Biochemist: What surface does this antibody Fv cover on its target, a bacterial glutaredoxin domain-containing protein?

The target sequence is: MKIILYSTGCPKCKVLKHKLEEKGIAYTENNTVDEMLSLGIVQVPVLSVDGELLDFQTANQWVNQH

The starting Fv is: VH: QVQLQESGPGLVKPSETLSLTCTVSGGSISSSSQSWGWIRQPPGKGLEWIGSIFGSGKTFYNPSLKSRVTISVDTSKNQFSLKMNSMTAADTAVYYCARVRILYLSDSQHLVLVIMNYWGQGTLVTVSS VL: QSALTQPPSVSGAPGQRVAISCTGSSANIGAGNEVHWYQQLPRTAPKLLIYGNTNRASGVPDRFSGSQSGTSASLVITGLQPEDEADYFCQSADNIPNGAVFGTGTKVTVL

The predicted pose of the binder on its target:
């Protein structure tokens, strides 16, 4: 399972990062704006779960369940 | 390839409302990853961003113009439009529509990035009695 | 709210190098917001030239390059050609007030 957190360091970005770390979920953080644009990302944070892009609300629910 | 065409009146009387439409061809206005914007340029002067809109109807406005600007979409006609109230001589400008890439913060709605990656040809709007 | 500051004009002979500065503040470029550049040929619409500080838009020759440091950005044209005579605008996102902000514009004249 490959988990990528697309982040700019915003408050919700930090919340999601903290939750991933509390749950012990391995992830990589990507701060590259140009890559975010190429993927069609329009708002941050976004969590990628095996390539599926989850917005903050959906990502928060996903992390809570895992 | 996307093309953008502005349409609307070239002359507006002071205190009246400007109404412009941008027709998008060669691409869908409904794309979730693209937004659409209005920019103006007074003759011989610089560029001013007016605002932007996603196909969903989500908008971002220049704070200095927000009180008199409305941007809207018509997905069935593949168009978006600008309405600007209370026009004055200072609003005389070439008005451009554009395809815009936006990245924003989900919580505060602050813009991280705004790129006008493709522009229409522009239409001159003169405000005169 | 505040325009990014650019020199009103720069000039060079064909083949020379010209540089255009774009000076912002802590609320835009200095906050880490990226700088984009637009070329406006006479009586035409602006065209995206550089985005994300350094990335050339599709079809832009490599003699155009962008950079950013501190509260400022720069556009450099090497090997200046007659067709480069145009107005150039920088642009970034402004945090206060929230919005897109353009530079004051620079006319490049090819001698």
């Amino acid at each position: 399972m490959k988990i990528i957190l697309y982040s700019t360091g915003c408050p919700k970005c930090k919340v999601l990062k903290h939750k991933l770390e509390e749950k012990g979920i391995a992830y990589t953080e990507n701060n590259t704006v140009d890559e975010m644009l190429s993927l069609g990302i329009v708002q941050v944070p976004v969590l990628s779960v095996d390539g599926e892009l989850l917005d903050f609300q959906t990502a928060n629910q996903w992390v809570n369940q895992h | 390839q996307v093309q953008l065409q502005e349409s609307g009146p070239g002359l507006v009387k002071p205190s009246e409302t400007l109404s412009l439409t941008c027709t998008v061809s060669g691409g869908s206005i409904s794309s979730s990853s693209q937004s659409w914007g209005w920019i103006r340029q007074p003759p011989g002067k610089g560029l001013e961003w007016i605002g932007s809109i996603f196909g969903s109807g989500k908008t971002f406005y220049n704070p200095s113009l927000k009180s008199r600007v409305t941007i809207s979409v018509d997905t069935s006609k593949n168009q978006f439009s600008l309405k600007m109230n209370s026009m004055t001589a200072a609003d005389t400008a070439v008005y451009y529509c554009a395809r815009v890439r936006i990245l924003y913060l989900s919580d505060s709605q602050h813009l991280v990035l705004v790129i006008m990656n493709y522009w229409g040809q522009g239409t001159l709007v003169t405000v005169s009695s | 709210q505040s325009a990014l500051t650019q020199p009103p004009s720069v000039s060079g002979a064909p083949g020379q190098r010209v540089a255009i500065s774009c000076t912002g503040s802590s609320a835009n470029i200095g906050a880490g917001n990226e700088v984009h550049w637009y070329q406006q040929l006479p009586r035409t619409a602006p065209k995206l030239l550089i985005y994300g500080n350094t990335n050339r838009a599709s079809g832009v020759p490599d003699r155009f390059s962008g950079s950013q440091s501190g509260t400022s950005a720069s556009l450099v044209i090497t090997g200046l050609q007659p067709e480069d005579e145009a107005d150039y605008f920088c642009q970034s996102a402004d945090n206060i007030p929230n919005g897109a902000v353009f530079g004051t514009g620079t006319k490049v004249t090819v001698l």

Structural biologist: It covers a patch of loops and neighbouring helices. On the target, one side holds C10 and K12, the middle is a loop running from G40 to V44, and the other side has the helical V33 and L37. I use HC and LC for the heavy and light chains, numbering each sequentially.

Most contacts come from CDR-H3, where HC L103 through HC S106 lie along the target's central loop. HC S33, HC F54 and LC E34 add contacts with target G40, V42 and V33, respectively. All the structures and outcomes here come from a structural model, so they are plausible predictions that no measurement has checked.

Biochemist: Each mutant is compared with its parent, the best design up to that point. What does HC Y104T, in CDR-H3, do?

Structural biologist: Computed binding goes down. Threonine keeps the backbone hydrogen bonds to target V42 and V44 and a hydrogen bond to Q43, but loses tyrosine's packing against V42 and Q43. The broad ring probably supplies surface that a short side chain cannot. The parent stays.

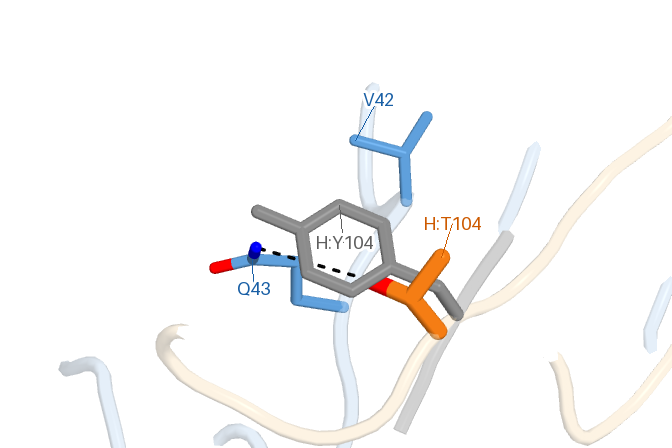
HC Y104T beside target V42 and Q43, with the old side chain in gray, the new one in orange and target residues in blue. Only one of the repeated predictions is pictured each time, with dashes for its possible hydrogen bonds; some don't hold up in repeat predictions, and the text doesn't count them.

Biochemist: And HC M116F, further along that loop?

Structural biologist: Computed binding is essentially unchanged. Neither methionine nor phenylalanine makes lasting contact with the target, so the ring has no evident partner there. It is not carried forward.

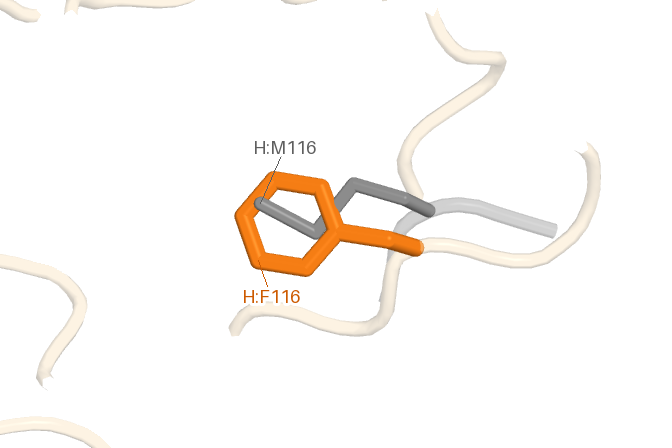
HC M116F, with no target residue near enough to draw.

Biochemist: What about an amide side chain, with HC Y104N?

Structural biologist: Computed binding goes down, so tyrosine stays. Asparagine preserves the backbone bonds to target V42 and V44, but gives up both the packing and the hydrogen bond to Q43. As with threonine, backbone pairing seems insufficient to make up for the ring.

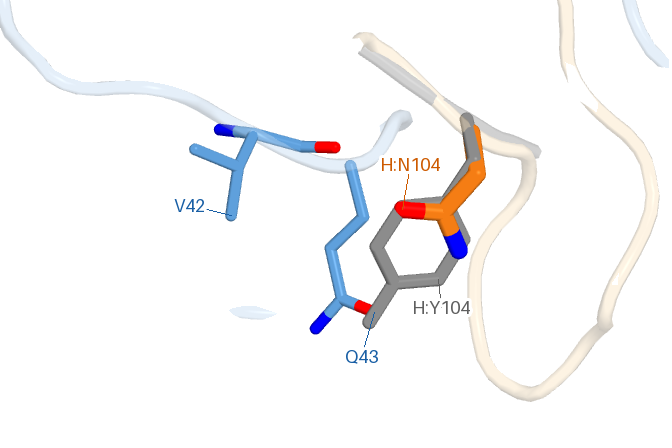
HC Y104N next to target V42 and Q43.

Biochemist: HC D107G removes a CDR-H3 side chain altogether. How does it fare?

Structural biologist: Computed binding goes up, and this mutant becomes the parent. Aspartate rested against target K12, without a salt bridge despite their opposite charges. Glycine only grazes target K12 and Q43, while HC S106 gains a hydrogen bond to Q43. The extra room or backbone freedom may let the loop settle better.

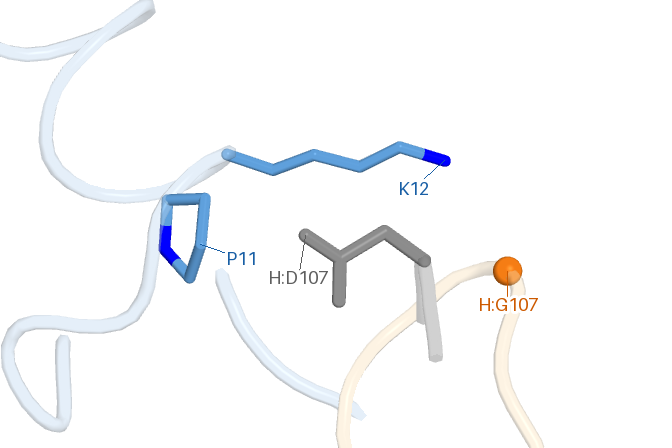
HC D107G near target P11 and K12.

Biochemist: What happens next door, with HC S106E?

Structural biologist: Computed binding holds about level. Glutamate keeps the backbone bond to target V44, forms a salt bridge with K12 and lies against Q43 and F56. Serine's hydrogen bond to target Q43 disappears, though HC Y104 makes one. The cost of stripping water from the charges may offset the gains. The parent keeps serine.

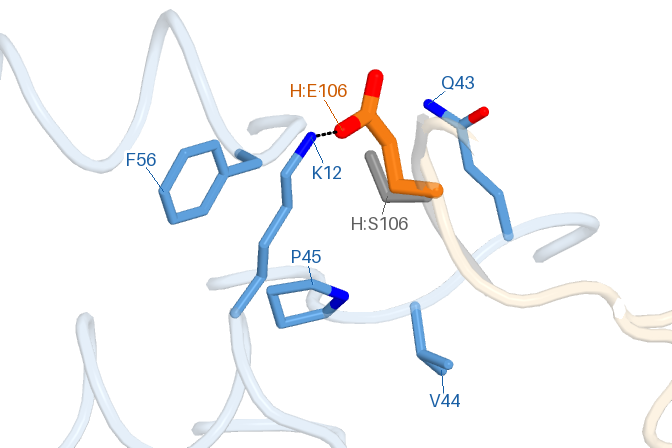
HC S106E among target K12, Q43, V44, P45 and F56.

Biochemist: And HC I115T, near the end of CDR-H3?

Structural biologist: There is no real shift in computed binding. Isoleucine's faint contact with target L37 goes, as does the hydrogen bond from HC R101 to that residue's backbone. Neither appears essential, and the replacement is left behind.

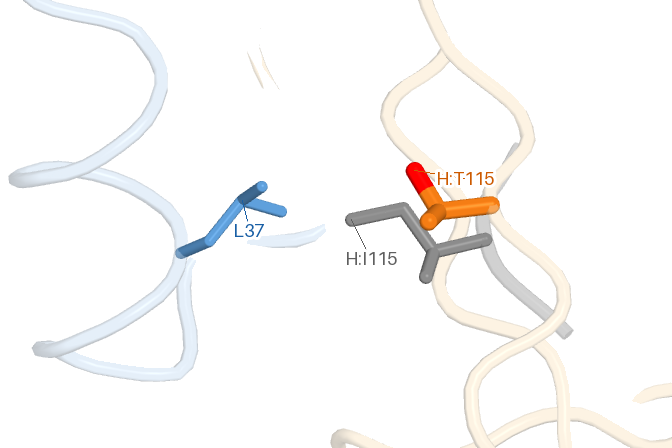
HC I115T near target L37.

Biochemist: HC Y104L puts a branched hydrophobic side chain in tyrosine's place. What follows?

Structural biologist: Computed binding goes down sharply. The model cannot place this mutant on the target reliably, so I cannot say which contacts survive. Tyrosine covered target V42 and Q43, and its shape or polar tip may matter beyond simple hydrophobicity. It remains in the parent.

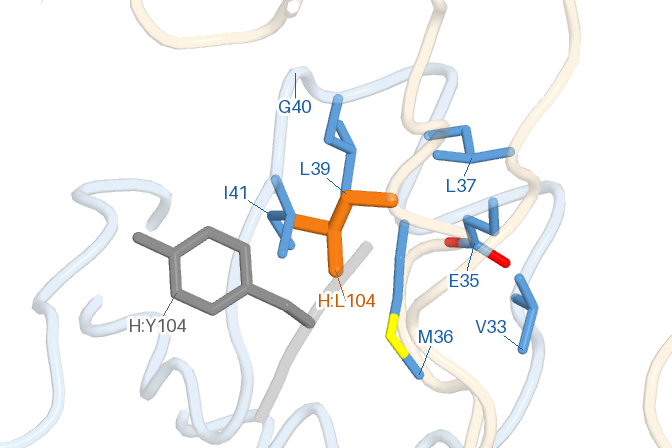
HC Y104L laid onto the earlier design's pose, with target residues including V33, M36, L37 and I41.

Biochemist: How about HC G107V?

Structural biologist: That sends computed binding a long way down. Valine presses against target K12, which glycine only brushed, and HC S106 loses its hydrogen bond to target Q43. This resembles the aspartate arrangement and suggests that a side chain here hinders the loop's fit. Glycine stays.

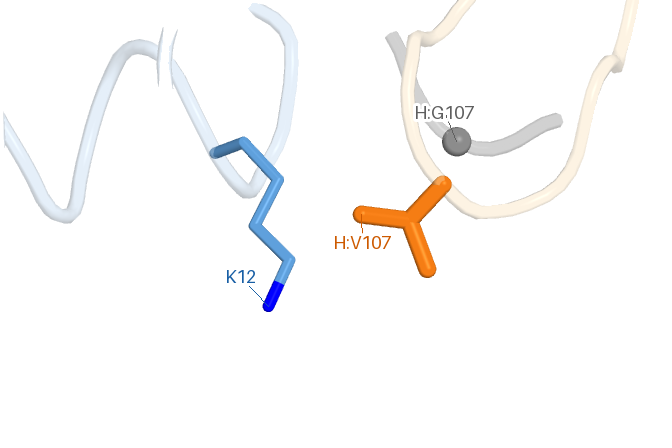
HC G107V beside target K12.

Biochemist: HC R101K exchanges one positive residue for another early in CDR-H3. What is the result?

Structural biologist: Computed binding goes up substantially, giving a new parent. Arginine hydrogen-bonded to the backbone of target L37. Lysine still lies against L37 but forms a salt bridge with target D34 instead. Elsewhere, HC L103 trades target I41 and Q43 for M36, HC Y104 bonds to target Q43, and HC L105 reaches target K12. The gain could come from the charge pair, the wider resettling or both.

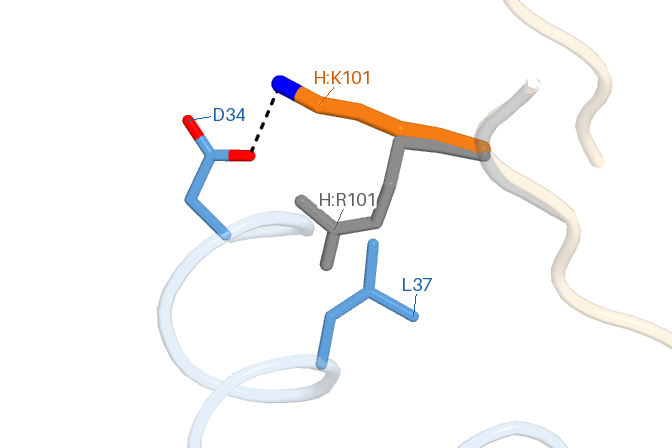
HC R101K with target D34 and L37, the old binder laid onto the new pose.

Biochemist: What about HC L105E, HC S108T and HC L113Y together, all in CDR-H3?

Structural biologist: Computed binding goes up, and all three pass into the parent. HC E105 keeps leucine's contacts with target C10 and K12, adds P11 and hydrogen-bonds to the K12 backbone. A carboxylate suits an exposed backbone NH near a positive residue. HC T108 just skims target K12, where serine had no regular contact. The larger HC Y113 spans target V33 and L37, whereas the parent's leucine met only V33.

HC L103 also picks up target L37 and I41, while the salt bridge from HC K101 to target D34 is lost. Since the replacements arrive together, none can take the credit alone.

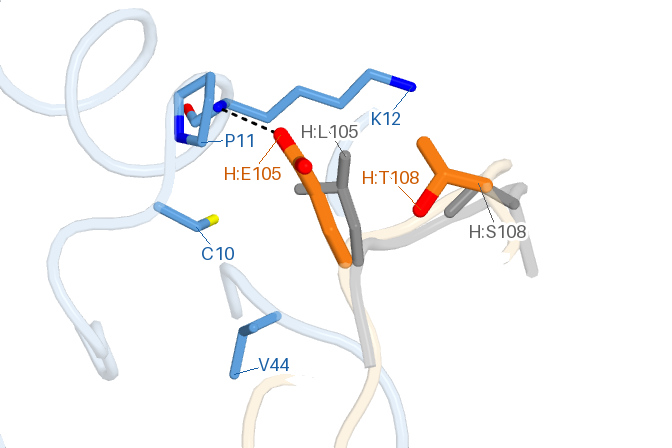
HC L105E and HC S108T with target C10, P11, K12 and V44.

Biochemist: In this background, what does the reversion HC G107D do?

Structural biologist: Computed binding goes down steeply, so glycine is retained. Aspartate again leans on target K12, and HC E105 loses its contact with target P11 and its bond to the K12 backbone. Crowding may be responsible, as with valine, perhaps now joined by repulsion between the nearby acidic side chains.

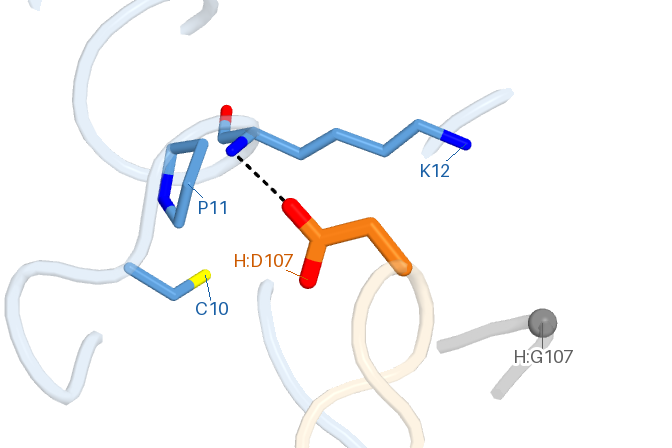
HC G107D with target C10, P11 and K12, the old binder laid onto the new pose.

Biochemist: And the reversion HC K101R?

Structural biologist: Computed binding stays about the same. Both residues lie against target L37, and arginine regains its hydrogen bond to that backbone. Lysine's earlier advantage seems to depend on its surroundings, which fits with its salt bridge having already gone from this parent. Lysine is kept.

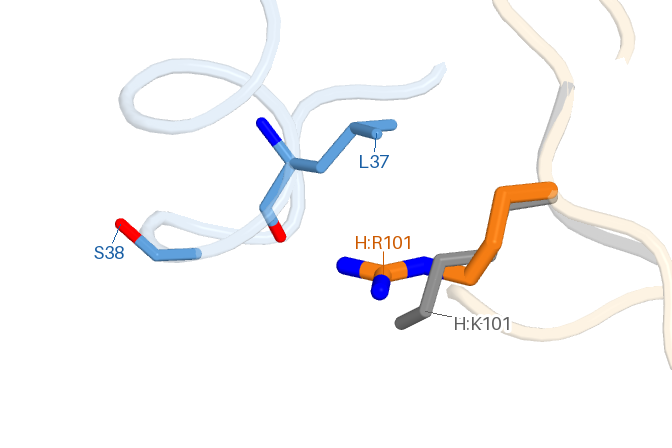
HC K101R beside target L37 and S38.

Biochemist: What comes of reversing a charge with HC E105K?

Structural biologist: Down goes computed binding, by a wide margin. Lysine keeps only the contact with target C10, losing P11, K12 and the backbone hydrogen bond. It cannot accept that bond, and its charge probably repels target K12. Glutamate stays, although this comparison does not show how much it improves on leucine.

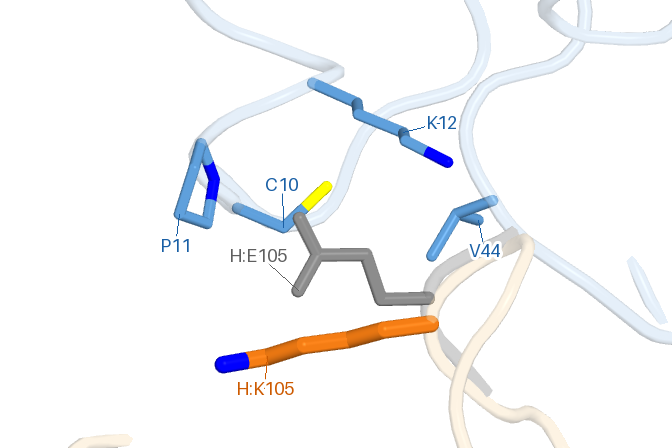
HC E105K near target C10, P11, K12 and V44.

Biochemist: How does HC Y113K compare with the parent?

Structural biologist: Computed binding goes down a great deal. Lysine still touches target V33 and L37, and even adds a salt bridge with D34. However, HC K101 and HC L103 both lose target L37, and HC E105 loses target P11. A bulky, uncharged side chain may support the surrounding packing better than a flexible, charged one. Tyrosine remains.

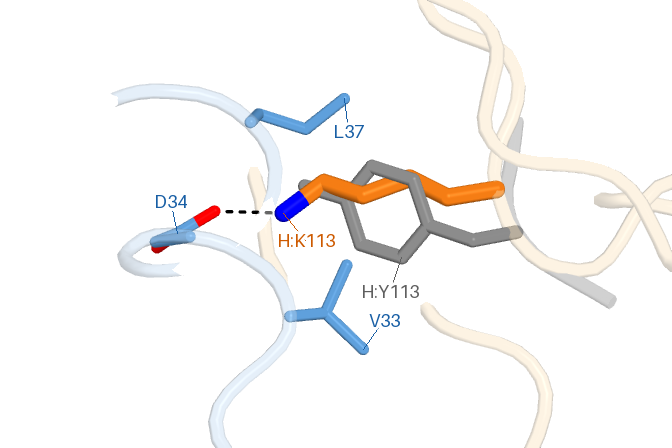
HC Y113K with target V33, D34 and L37.

Biochemist: And HC K58R in CDR-H2, combined with HC G107D and HC Q109G in CDR-H3?

Structural biologist: Computed binding goes down heavily, and the parent stands. HC positions 58 and 109 have no persistent target contact before or after. HC D107 meets target K12, while HC E105 again loses target P11 and its bond to the K12 backbone. HC G107D alone produces a similar drop, so it is the likely cause, and the other replacements do not rescue it.

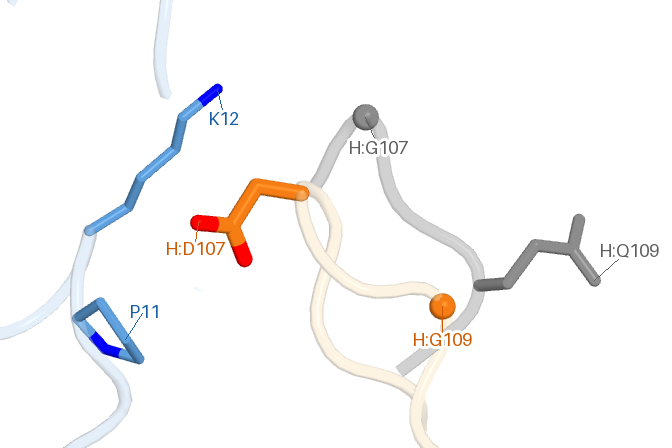
HC G107D and HC Q109G with target P11 and K12.

Biochemist: Which design comes out best overall?

Structural biologist: The one carrying HC R101K, L105E, D107G, S108T and L113Y, with LC unchanged. Its computed binding is far above the start, and its interface is modelled with confidence.

Its sequence is: VH: QVQLQESGPGLVKPSETLSLTCTVSGGSISSSSQSWGWIRQPPGKGLEWIGSIFGSGKTFYNPSLKSRVTISVDTSKNQFSLKMNSMTAADTAVYYCARVKILYESGTQHLVYVIMNYWGQGTLVTVSS VL: QSALTQPPSVSGAPGQRVAISCTGSSANIGAGNEVHWYQQLPRTAPKLLIYGNTNRASGVPDRFSGSQSGTSASLVITGLQPEDEADYFCQSADNIPNGAVFGTGTKVTVL

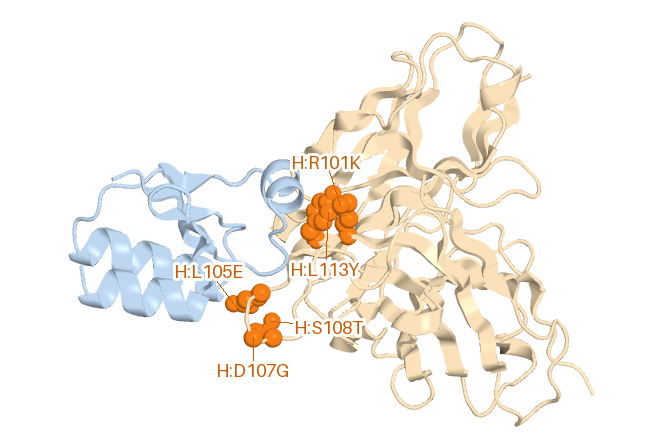
The whole final complex, with the target in pale blue, the binder in pale orange and side chains that differ from the start as orange spheres.

Biochemist: So what does this target want from a binder?

Structural biologist: The predictions favor a CDR-H3 that pairs its backbone with target V42 and V44 through HC positions 104 and 106, with tyrosine at HC 104 covering target V42 and Q43. Near target C10, P11 and K12, they favor a hydrogen-bond acceptor such as glutamate at HC 105 and glycine at HC 107. Target V33 and L37 appear to suit bulky hydrophobic surfaces, supplied by HC L103 and HC Y113. HC K101 also lies against target L37, though arginine does about as well in the final background.

They argue against threonine, asparagine or leucine at HC 104, valine or aspartate at HC 107, and lysine at HC 105 or 113. An added salt bridge does not guarantee better computed binding here, and seems less important than preserving the fit of the whole loop.